Mutations in a minibinder against a four helix bundle protein

The target is a four helix bundle protein from the Bacteroidota/Chlorobiota group.

Target sequence: MAKYERFEDLPVWQHAIRIGVRIYGLVDSEKLAKDYRAKDQLVGSAISISNNIAEGFEYNRNRQFIRYLEIAKGSAGELRSQHFLLLSAGKIDEEIYQENYLDLVDFSSELKGFVKYLSEFEDRKKKGD

Starting binder sequence: QTLEEMFEEVYEKAKDMELKEAIRMFLKLVNELSEQGYDIAEINETKDKFRKKRREYKKEQKQ

Computed backbone of the complex, before any changes:
Amino acid sequence: MAKYERFEDLPVWQHAIRIGVRIYGLVDSEKLAKDYRAKDQLVGSAISISNNIAEGFEYNRNRQFIRYLEIAKGSAGELRSQHFLLLSAGKIDEEIYQENYLDLVDFSSELKGFVKYLSEFEDRKKKGD
Amino acid sequence: QTLEEMFEEVYEKAKDMELKEAIRMFLKLVNELSEQGYDIAEINETKDKFRKKRREYKKEQKQ
């Protein structure tokens, strides 16, 4: 698989940005406008996703990149958990919840596949054949 | 073909689907357009327009 030269070209980074843009729109909604703690948590988790992908890429070492991709995946899980809590508290409706849930599940799966690819590449290098 | 026209085509296929299936179809188009370099904010605005249109259509069907 071709090596990407910039993190902006990574599909997973681009997807993380789309998630972040959607979260910024969500926290401006009427139901969340005054819920400053929820806003901070949602935005913080969203920023963490794209920032960890970018930071991990910039170390230019696959093992370090894998660690940062796993942190980003954890932040996506956090965001998914936060959405269920908000749904349960009546702060977001079912349609918004389902949309973001499905997008986050797809994103987490994409990250898992990318981590697996990088891990298998590193395993082949270690075997030194 | 404009973003509105592309989302309208998906909307016509999705309007009678179950919610999760409709969401999947809209998300597929969002991802494809993002990969082609379309503006993310414009994609989201257009998607939200047709999400609301489907929501209103489903409400009218229940009446």
């Amino acid at each position: 698989m071709a090596k990407y030269e910039r993190f902006e070209d990574l599909p997973v980074w681009q997807h993380a940005i789309r998630i972040g843009v959607r979260i910024y729109g969500l926290v401006d909604s009427e139901k969340l406008a005054k819920d400053y703690r929820a806003k901070d948590q949602l935005v913080g988790s969203a920023i963490s996703i794209s920032n960890n992908i970018a930071e991990g890429f910039e170390y230019n070492r696959n093992r370090q990149f894998i660690r940062y991709l796993e942190i980003a995946k954890g932040s996506a899980g956090e965001l998914r958990s936060q959405h269920f809590l908000l749904l349960s508290a009546g702060k977001i409706d079912e349609e918004i919840y389902q949309e973001n849930y499905l997008d986050l599940v797809d994103f987490s799966s994409e990250l898992k596949g990318f981590v697996k690819y990088l891990s298998e590449f590193e395993d082949r290098k270690k075997k030194g054949d | 073909q404009t973003l509105e026209e592309m989302f309208e085509e998906v909307y016509e296929k999705a309007k009678d689907m179950e919610l999760k299936e409709a969401i999947r179809m809209f998300l597929k188009l969002v991802n494809e357009l993002s990969e082609q370099g379309y503006d993310i904010a414009e994609i989201n605005e257009t998607k939200d327009k047709f999400r609301k249109k489907r929501r209103e259509y489903k409400k009218e069907q229940k009446q």

All structures and outcomes described here are computed predictions, plausible but not verified by measurement.

The first variant introduces I23V, L27M and I40K into the starting binder, the initial template. In binder helix 2, Ile23 lies against target Gln98, Glu99 and Leu102, and Leu27 against Leu102 and Asp103, while Ile40 in helix 3 meets target Val21. Predicted binding is judged worse than the template's. The model cannot place the variant reliably, so the cause is unresolved, and the template stays.

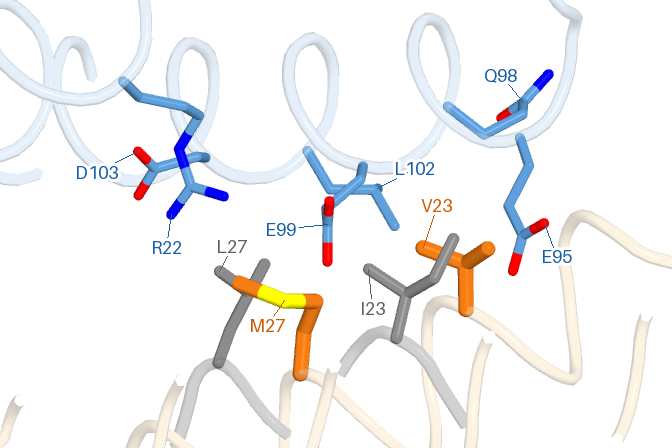
I23V and L27M near target Glu99, Leu102 and Asp103, with old side chains in gray, new ones in orange and target residues in blue. In every panel, a dashed line is a polar contact in that particular model; a bond that most other predictions lack is treated as absent in the text.

The next variant pairs S34V with A41V. Binder Ser34, in helix 2, hydrogen bonds to target Arg18, whereas Ala41 has no stable contact. Once both are introduced, the design becomes a weaker predicted binder and is set aside. Its position is uncertain, but valine lacks the hydroxyl for that hydrogen bond, which may contribute.

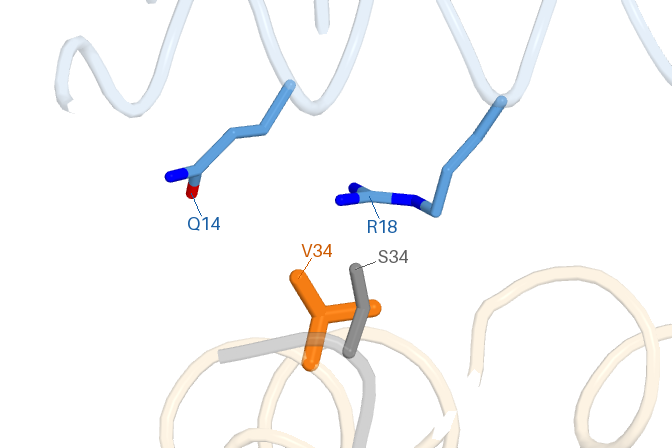
S34V beside target Gln14 and Arg18.

K20I, V30E and N44V alter three binder residues that only graze the target: Lys20 at Gln98 and Leu102, Val30 at Arg18, and Asn44 at Val21 and Arg22. The predicted outcome for binding is an improvement, and this variant becomes the template. Ile20 now rests against target Gln98 and Leu102, and Val44 against Arg18 and Val21. Glu30 forms salt bridges with target Arg18 and Arg22, although it also approaches the like-charged Asp103. Binder Ile40 shifts from target Val21 to Ile17, and Arg51 gains a salt bridge to target Glu99. Charge pairing and added nonpolar contact probably help, but their shares cannot be separated.

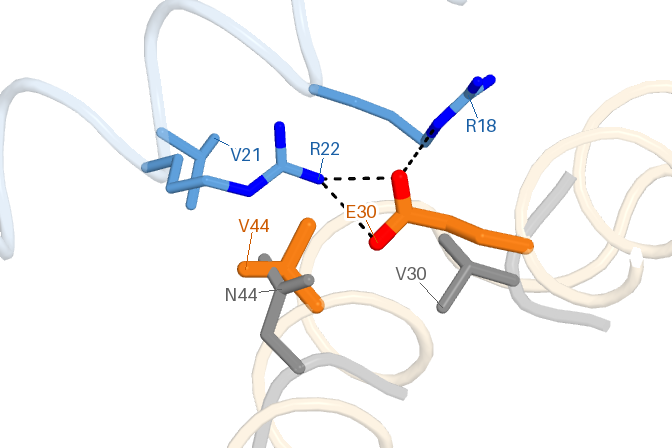
V30E and N44V with target Arg18, Val21 and Arg22.

E8L and K47D follow. Binder Glu8, in helix 1, has no lasting target contact. Lys47, in helix 3, pairs with target Glu99 but sits near the positive Arg22. Computed affinity is far higher than the template's, and both mutations are carried forward. Asp47 forms a salt bridge with Arg22, while Leu8 stays off the interface. Binder Leu19 moves from target Glu95 to Gln98 and Leu102, Leu27 reaches Asp106, and Ile20 and Ile23 leave Gln98. Turning repulsion at Arg22 into attraction is the likeliest reason, though an indirect effect of Leu8 is possible.

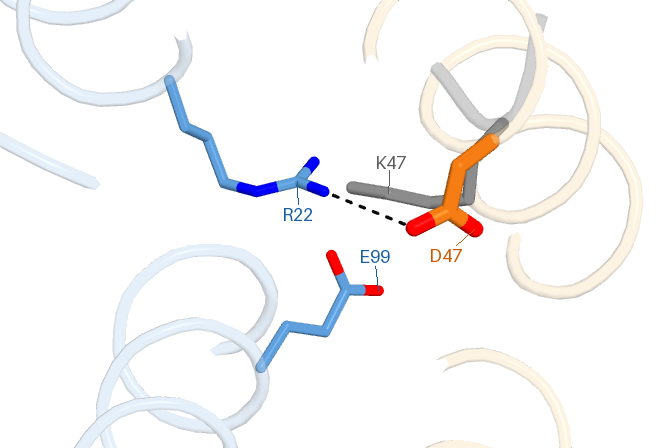
K47D with target Arg22 and Glu99.

A41V is then combined with R51D. Binder Ala41 has no stable partner, while Arg51, in helix 3, lies against target Glu99 and near Arg22. The binder's modelled hold is far weaker, and neither mutation is kept. No dependable complex emerges. Aspartate might suit Arg22, but it could also repel Glu99.

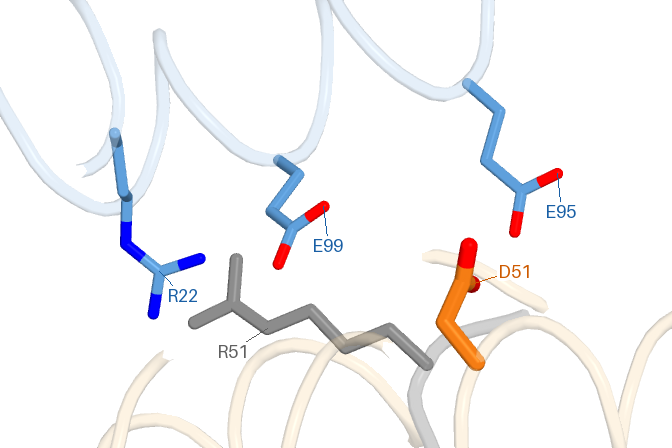
R51D with target Arg22, Glu95 and Glu99.

I40L and R51M replace binder Ile40, which touches target Ile17 and Arg18, and Arg51 at target Glu99. Against the template, predicted binding is judged far worse. Without a reliable structure, neither the altered branching at position 40 nor the lost charge at 51 can be singled out.

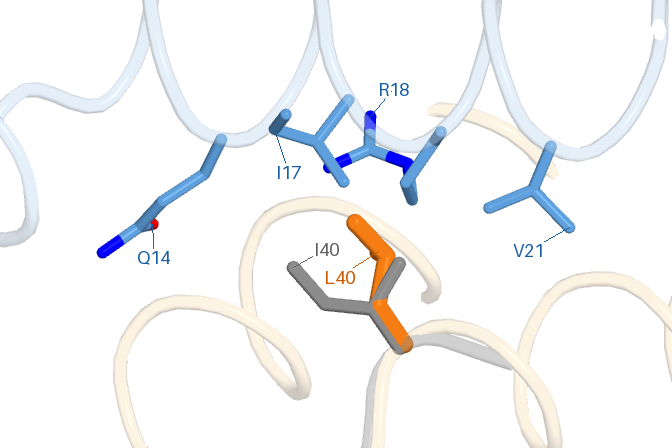
I40L, overlaid on the template's pose, near target Ile17 and Arg18.

R51M is also tried with S34I. Binder Ser34 touches target Gln14 and hydrogen bonds to Arg18, and Arg51 adjoins Glu99. With these mutations, the design is predicted to bind far more weakly. Its placement is unresolved, but both changes remove polar groups that face charged target residues, a possible cost.

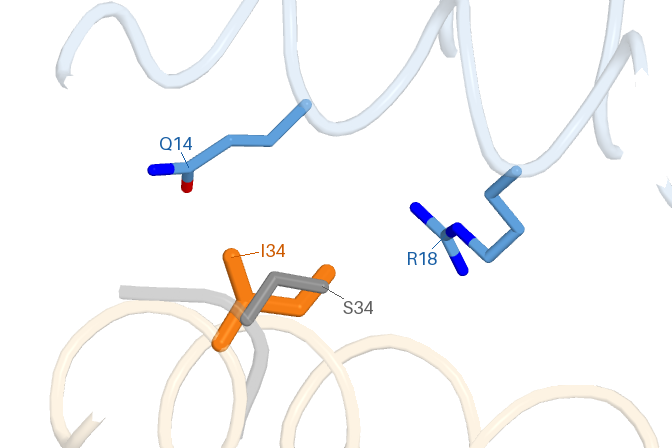
S34I beside target Gln14 and Arg18.

S34D and D47G change binder Ser34, bonded to target Arg18, and Asp47, paired with target Arg22. The computed outcome is a steep decline in binding, with no well-defined complex. Glycine cannot form the salt bridge and tends to destabilize helices, and an extra acid near Arg18 apparently does not compensate.

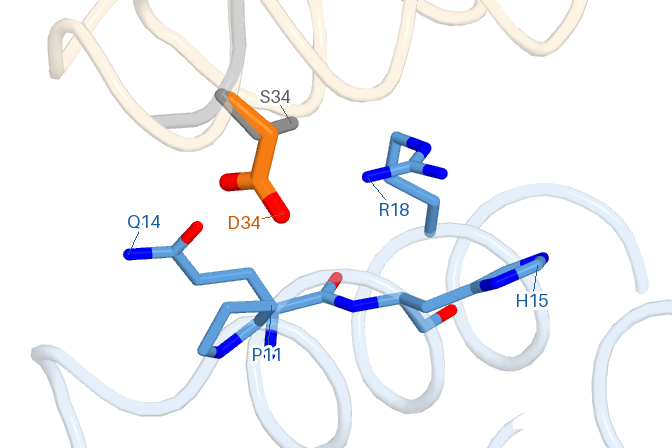
S34D, overlaid on the template's pose, near target Gln14, His15 and Arg18.

V44N and D48N both lie in binder helix 3, where Val44 nestles against target Arg18, Val21 and Arg22, and Asp48 forms a salt bridge with Arg22. Predicted affinity is far lower than the template's. Asn44 retains only Val21, Asn48 makes a hydrogen bond to Arg22, and binder Ser34 loses target Gln14. The neutral amides probably substitute poorly for nonpolar packing and a full charge.

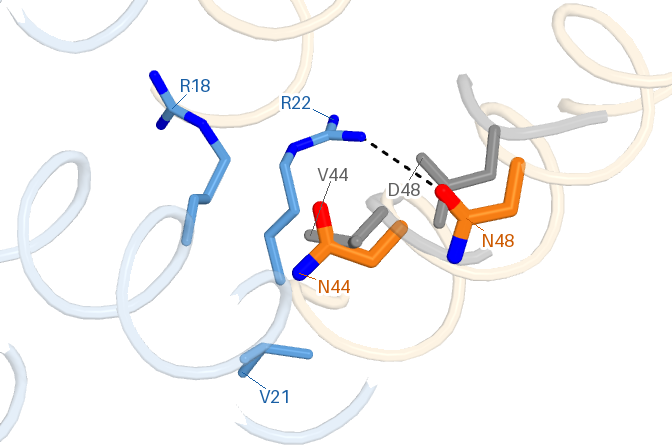
V44N and D48N with target Arg18, Val21 and Arg22.

D47G is next joined by R55V. Binder Asp47 pairs with target Arg22, while Arg55, further along helix 3, touches target Glu95 and forms a salt bridge with Glu99. This variant's hold is expected to be far weaker. Gly47 makes no stable contact, and Val55 keeps only Glu95. Binder Leu19 and Leu27 lose target Leu102 and Asp106, respectively. Removing two salt bridges likely outweighs the one that Arg51 gains with Glu99.

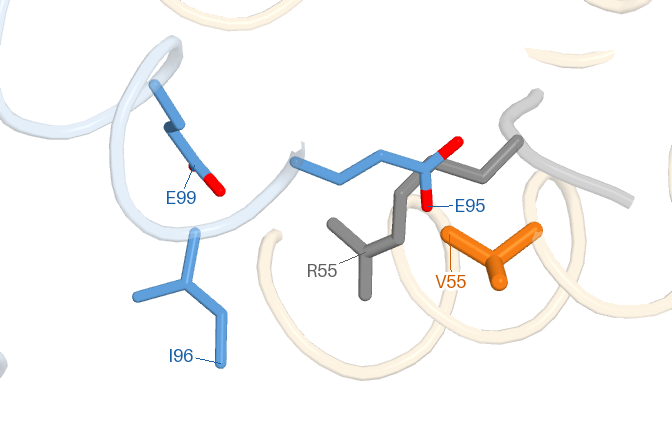
R55V near target Glu95, Ile96 and Glu99.

L19D and R51K replace binder Leu19, which covers target Gln98 and Leu102, and Arg51 beside target Glu99. Modelled binding is judged far worse than the template's. The new contacts are uncertain, but a carboxylate is probably a poor neighbor for the nonpolar Leu102.

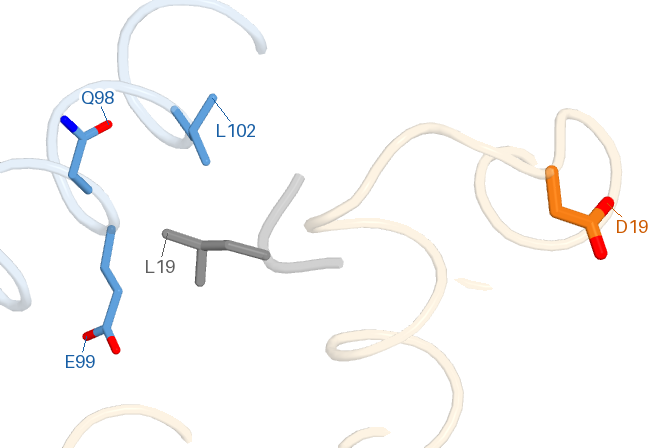
L19D, overlaid on the template's pose, near target Gln98 and Leu102.

L19Q, R51W and R55K alter the same two binder residues along with Arg55, the partner of target Glu95 and Glu99. Once these are introduced, the design becomes a far weaker predicted binder. No trustworthy arrangement is found, leaving polarity at 19, bulk at 51 and shorter reach at 55 as possible causes.

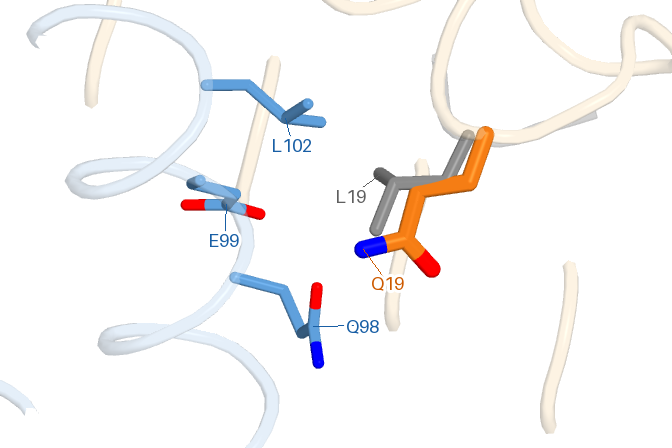
L19Q, overlaid on the template's pose, near target Gln98, Glu99 and Leu102.

L27I and N31I fall in binder helix 2, where Leu27 contacts target Asp103 and Asp106, and Asn31 hydrogen bonds to target Arg18. The predicted result is a decline in binding. Ile27 keeps both contacts, but Ile31 only brushes Arg18. Losing a polar interaction without replacing it may explain the result.

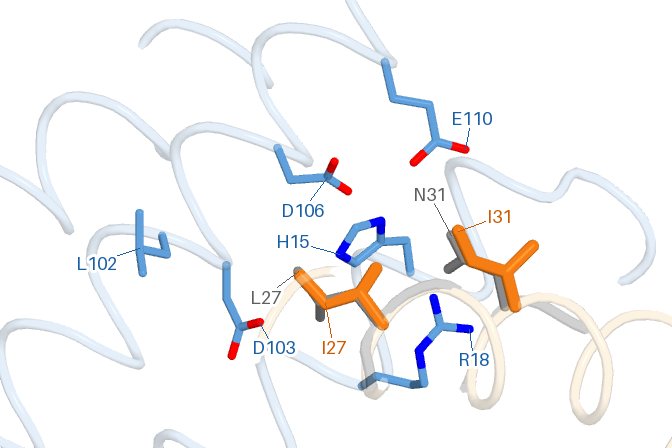
L27I and N31I with target Arg18, Asp103 and Asp106.

N31K and A41V change binder Asn31, with its hydrogen bond to target Arg18, and Ala41, which has no steady partner. Predicted affinity is higher, and this variant becomes the template. Lys31 trades the hydrogen bond for a salt bridge with target Glu110, while Val41 just grazes target Val21. Binder Ile40 gains target Gln14, and Leu19 loses Leu102. The new charge pair is the likelier source of the gain, although neither mutation is tested alone.

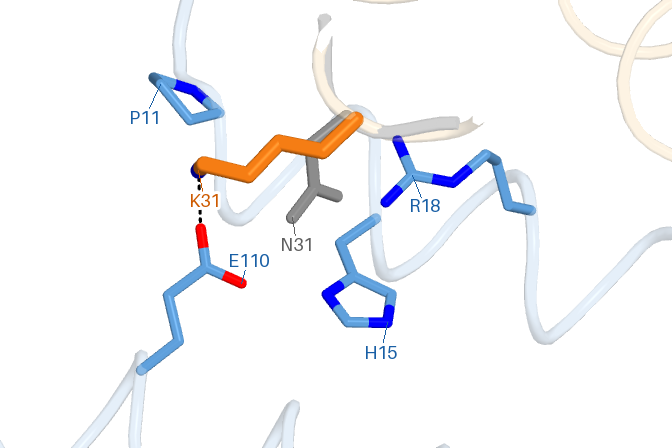
N31K with target Arg18 and Glu110.

E42K, D48E and K62A all sit in binder helix 3. Of the original residues, only Asp48 consistently engages the target, through Arg22. The binder's predicted hold is far weaker, and the template is retained. The complex is poorly defined, but the longer glutamate may fit badly at Arg22 despite its matching charge.

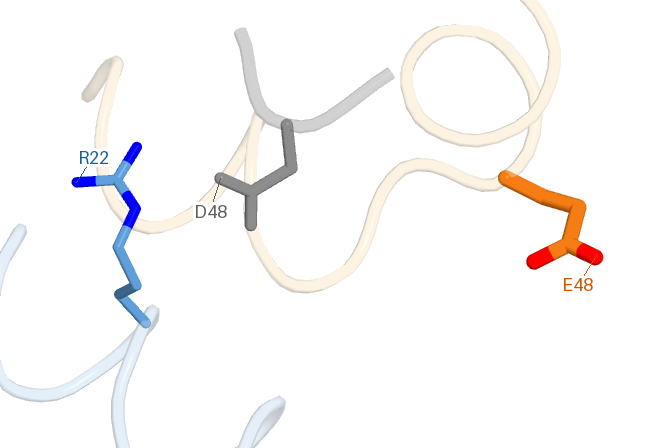
D48E, overlaid on the template's pose, beside target Arg22.

D48E is then paired with I43V. Binder Ile43 lightly touches target Arg18, and Asp48 pairs with Arg22. Computed binding is judged far worse, again without a reliable structure. Two large losses sharing D48E suggest that side chain length matters here, though neither isolates it.

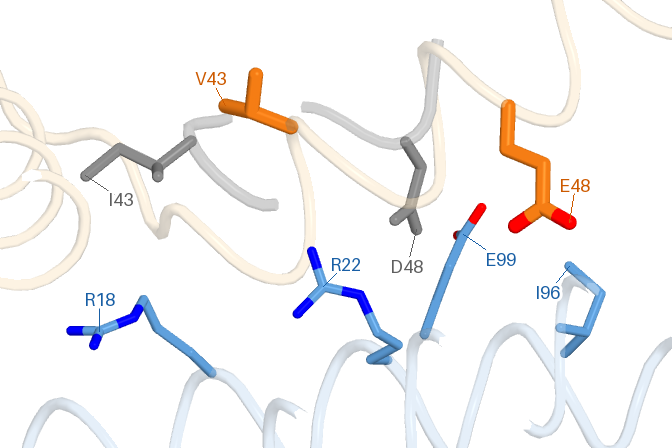
D48E and I43V, overlaid on the template's pose, near target Arg18 and Arg22.

I23A, E30S and R51M come next. Binder Ile23 contacts target Glu99 and Leu102, Glu30 bridges Arg18 and Arg22, and Arg51 lies against Glu99. With all three introduced, the design is expected to bind far more weakly. Ala23 scarcely reaches Leu102, Ser30 touches Arg18 without either salt bridge, and Met51 stays against Glu99. Binder Lys31 gains a salt bridge to target Asp106, while Leu27 loses Asp103. Reduced packing and charge pairing probably both contribute.

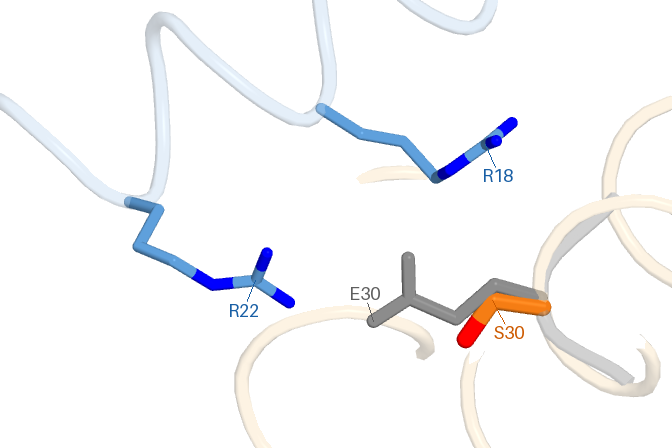
E30S with target Arg18 and Arg22.

Q36E and R51M replace binder Gln36, which has no stable target contact, and Arg51 beside target Glu99. The modelled outcome is a decline in binding. Met51 only skims target Glu95 and Glu99, binder Arg55 loses its salt bridge to Glu99, and Ser34 leaves Gln14. Binder Leu19 regains target Glu95, and Ile20 and Ile23 regain Gln98. Since position 36 is off the interface, the result suggests that arginine at 51 suits this acidic patch despite the nearby Arg22.

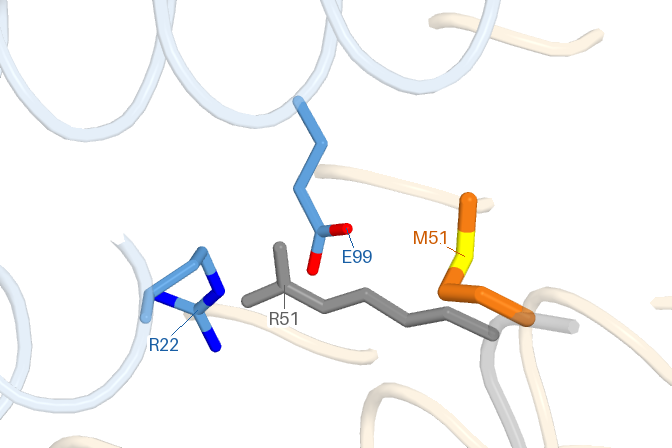
R51M with target Arg22 and Glu99.

E30W, S34H and R51Q change binder Glu30, paired with target Arg18 and Arg22, Ser34, at target Gln14 and Arg18, and Arg51, at target Glu99. Predicted affinity is far lower than the template's. The binder cannot be placed with confidence, but lost charges and crowding around Arg18 are plausible causes.

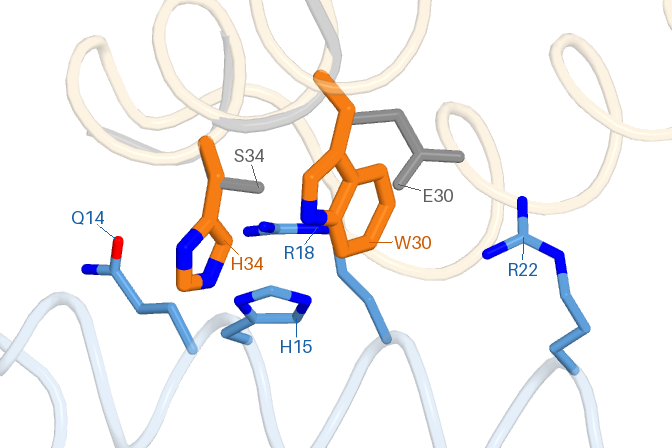
E30W and S34H, overlaid on the template's pose, near target Gln14, Arg18 and Arg22.

The best design is the template established by N31K and A41V. It carries E8L, K20I, V30E, N31K, A41V, N44V and K47D, has a confidently modelled interface, and is predicted to bind far better than the starting binder.

Final binder sequence: QTLEEMFLEVYEKAKDMELIEAIRMFLKLEKELSEQGYDIVEIVETDDKFRKKRREYKKEQKQ

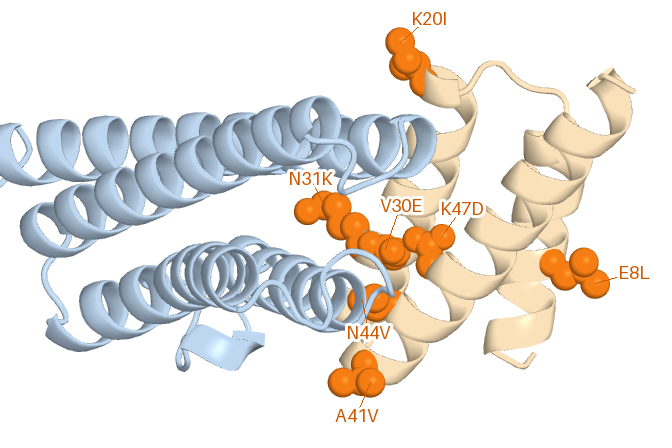
The final complex, with the target in pale blue, the binder in pale orange and side chains that differ from the start as orange spheres.

The predictions favor a binder whose helices 2 and 3 match the target's charges patch by patch. Target Arg18 and Arg22 are best met by binder Glu30, Asp47 and Asp48, with the small Ser34 hydrogen bonding to Arg18. The target's acidic residues favor positive partners: Lys31 for Glu110, and Arg51 and Arg55 around Glu95 and Glu99. Nonpolar side chains supply the packing, with binder Leu19, Ile20, Ile23 and Leu27 along target Gln98 to Asp103, and Ile40 and Val44 over target Ile17, Arg18 and Val21.

Because mutations are always tested in groups, preferences at single positions remain inferences. Within that limit, the predictions argue against removing the acids at binder positions 30, 47 and 48, lengthening Asp48, or replacing Ser34, Arg51 or Arg55. They also disfavor shrinking Ile23, a nonpolar residue at 31, and polar side chains at 19, 40 and 44.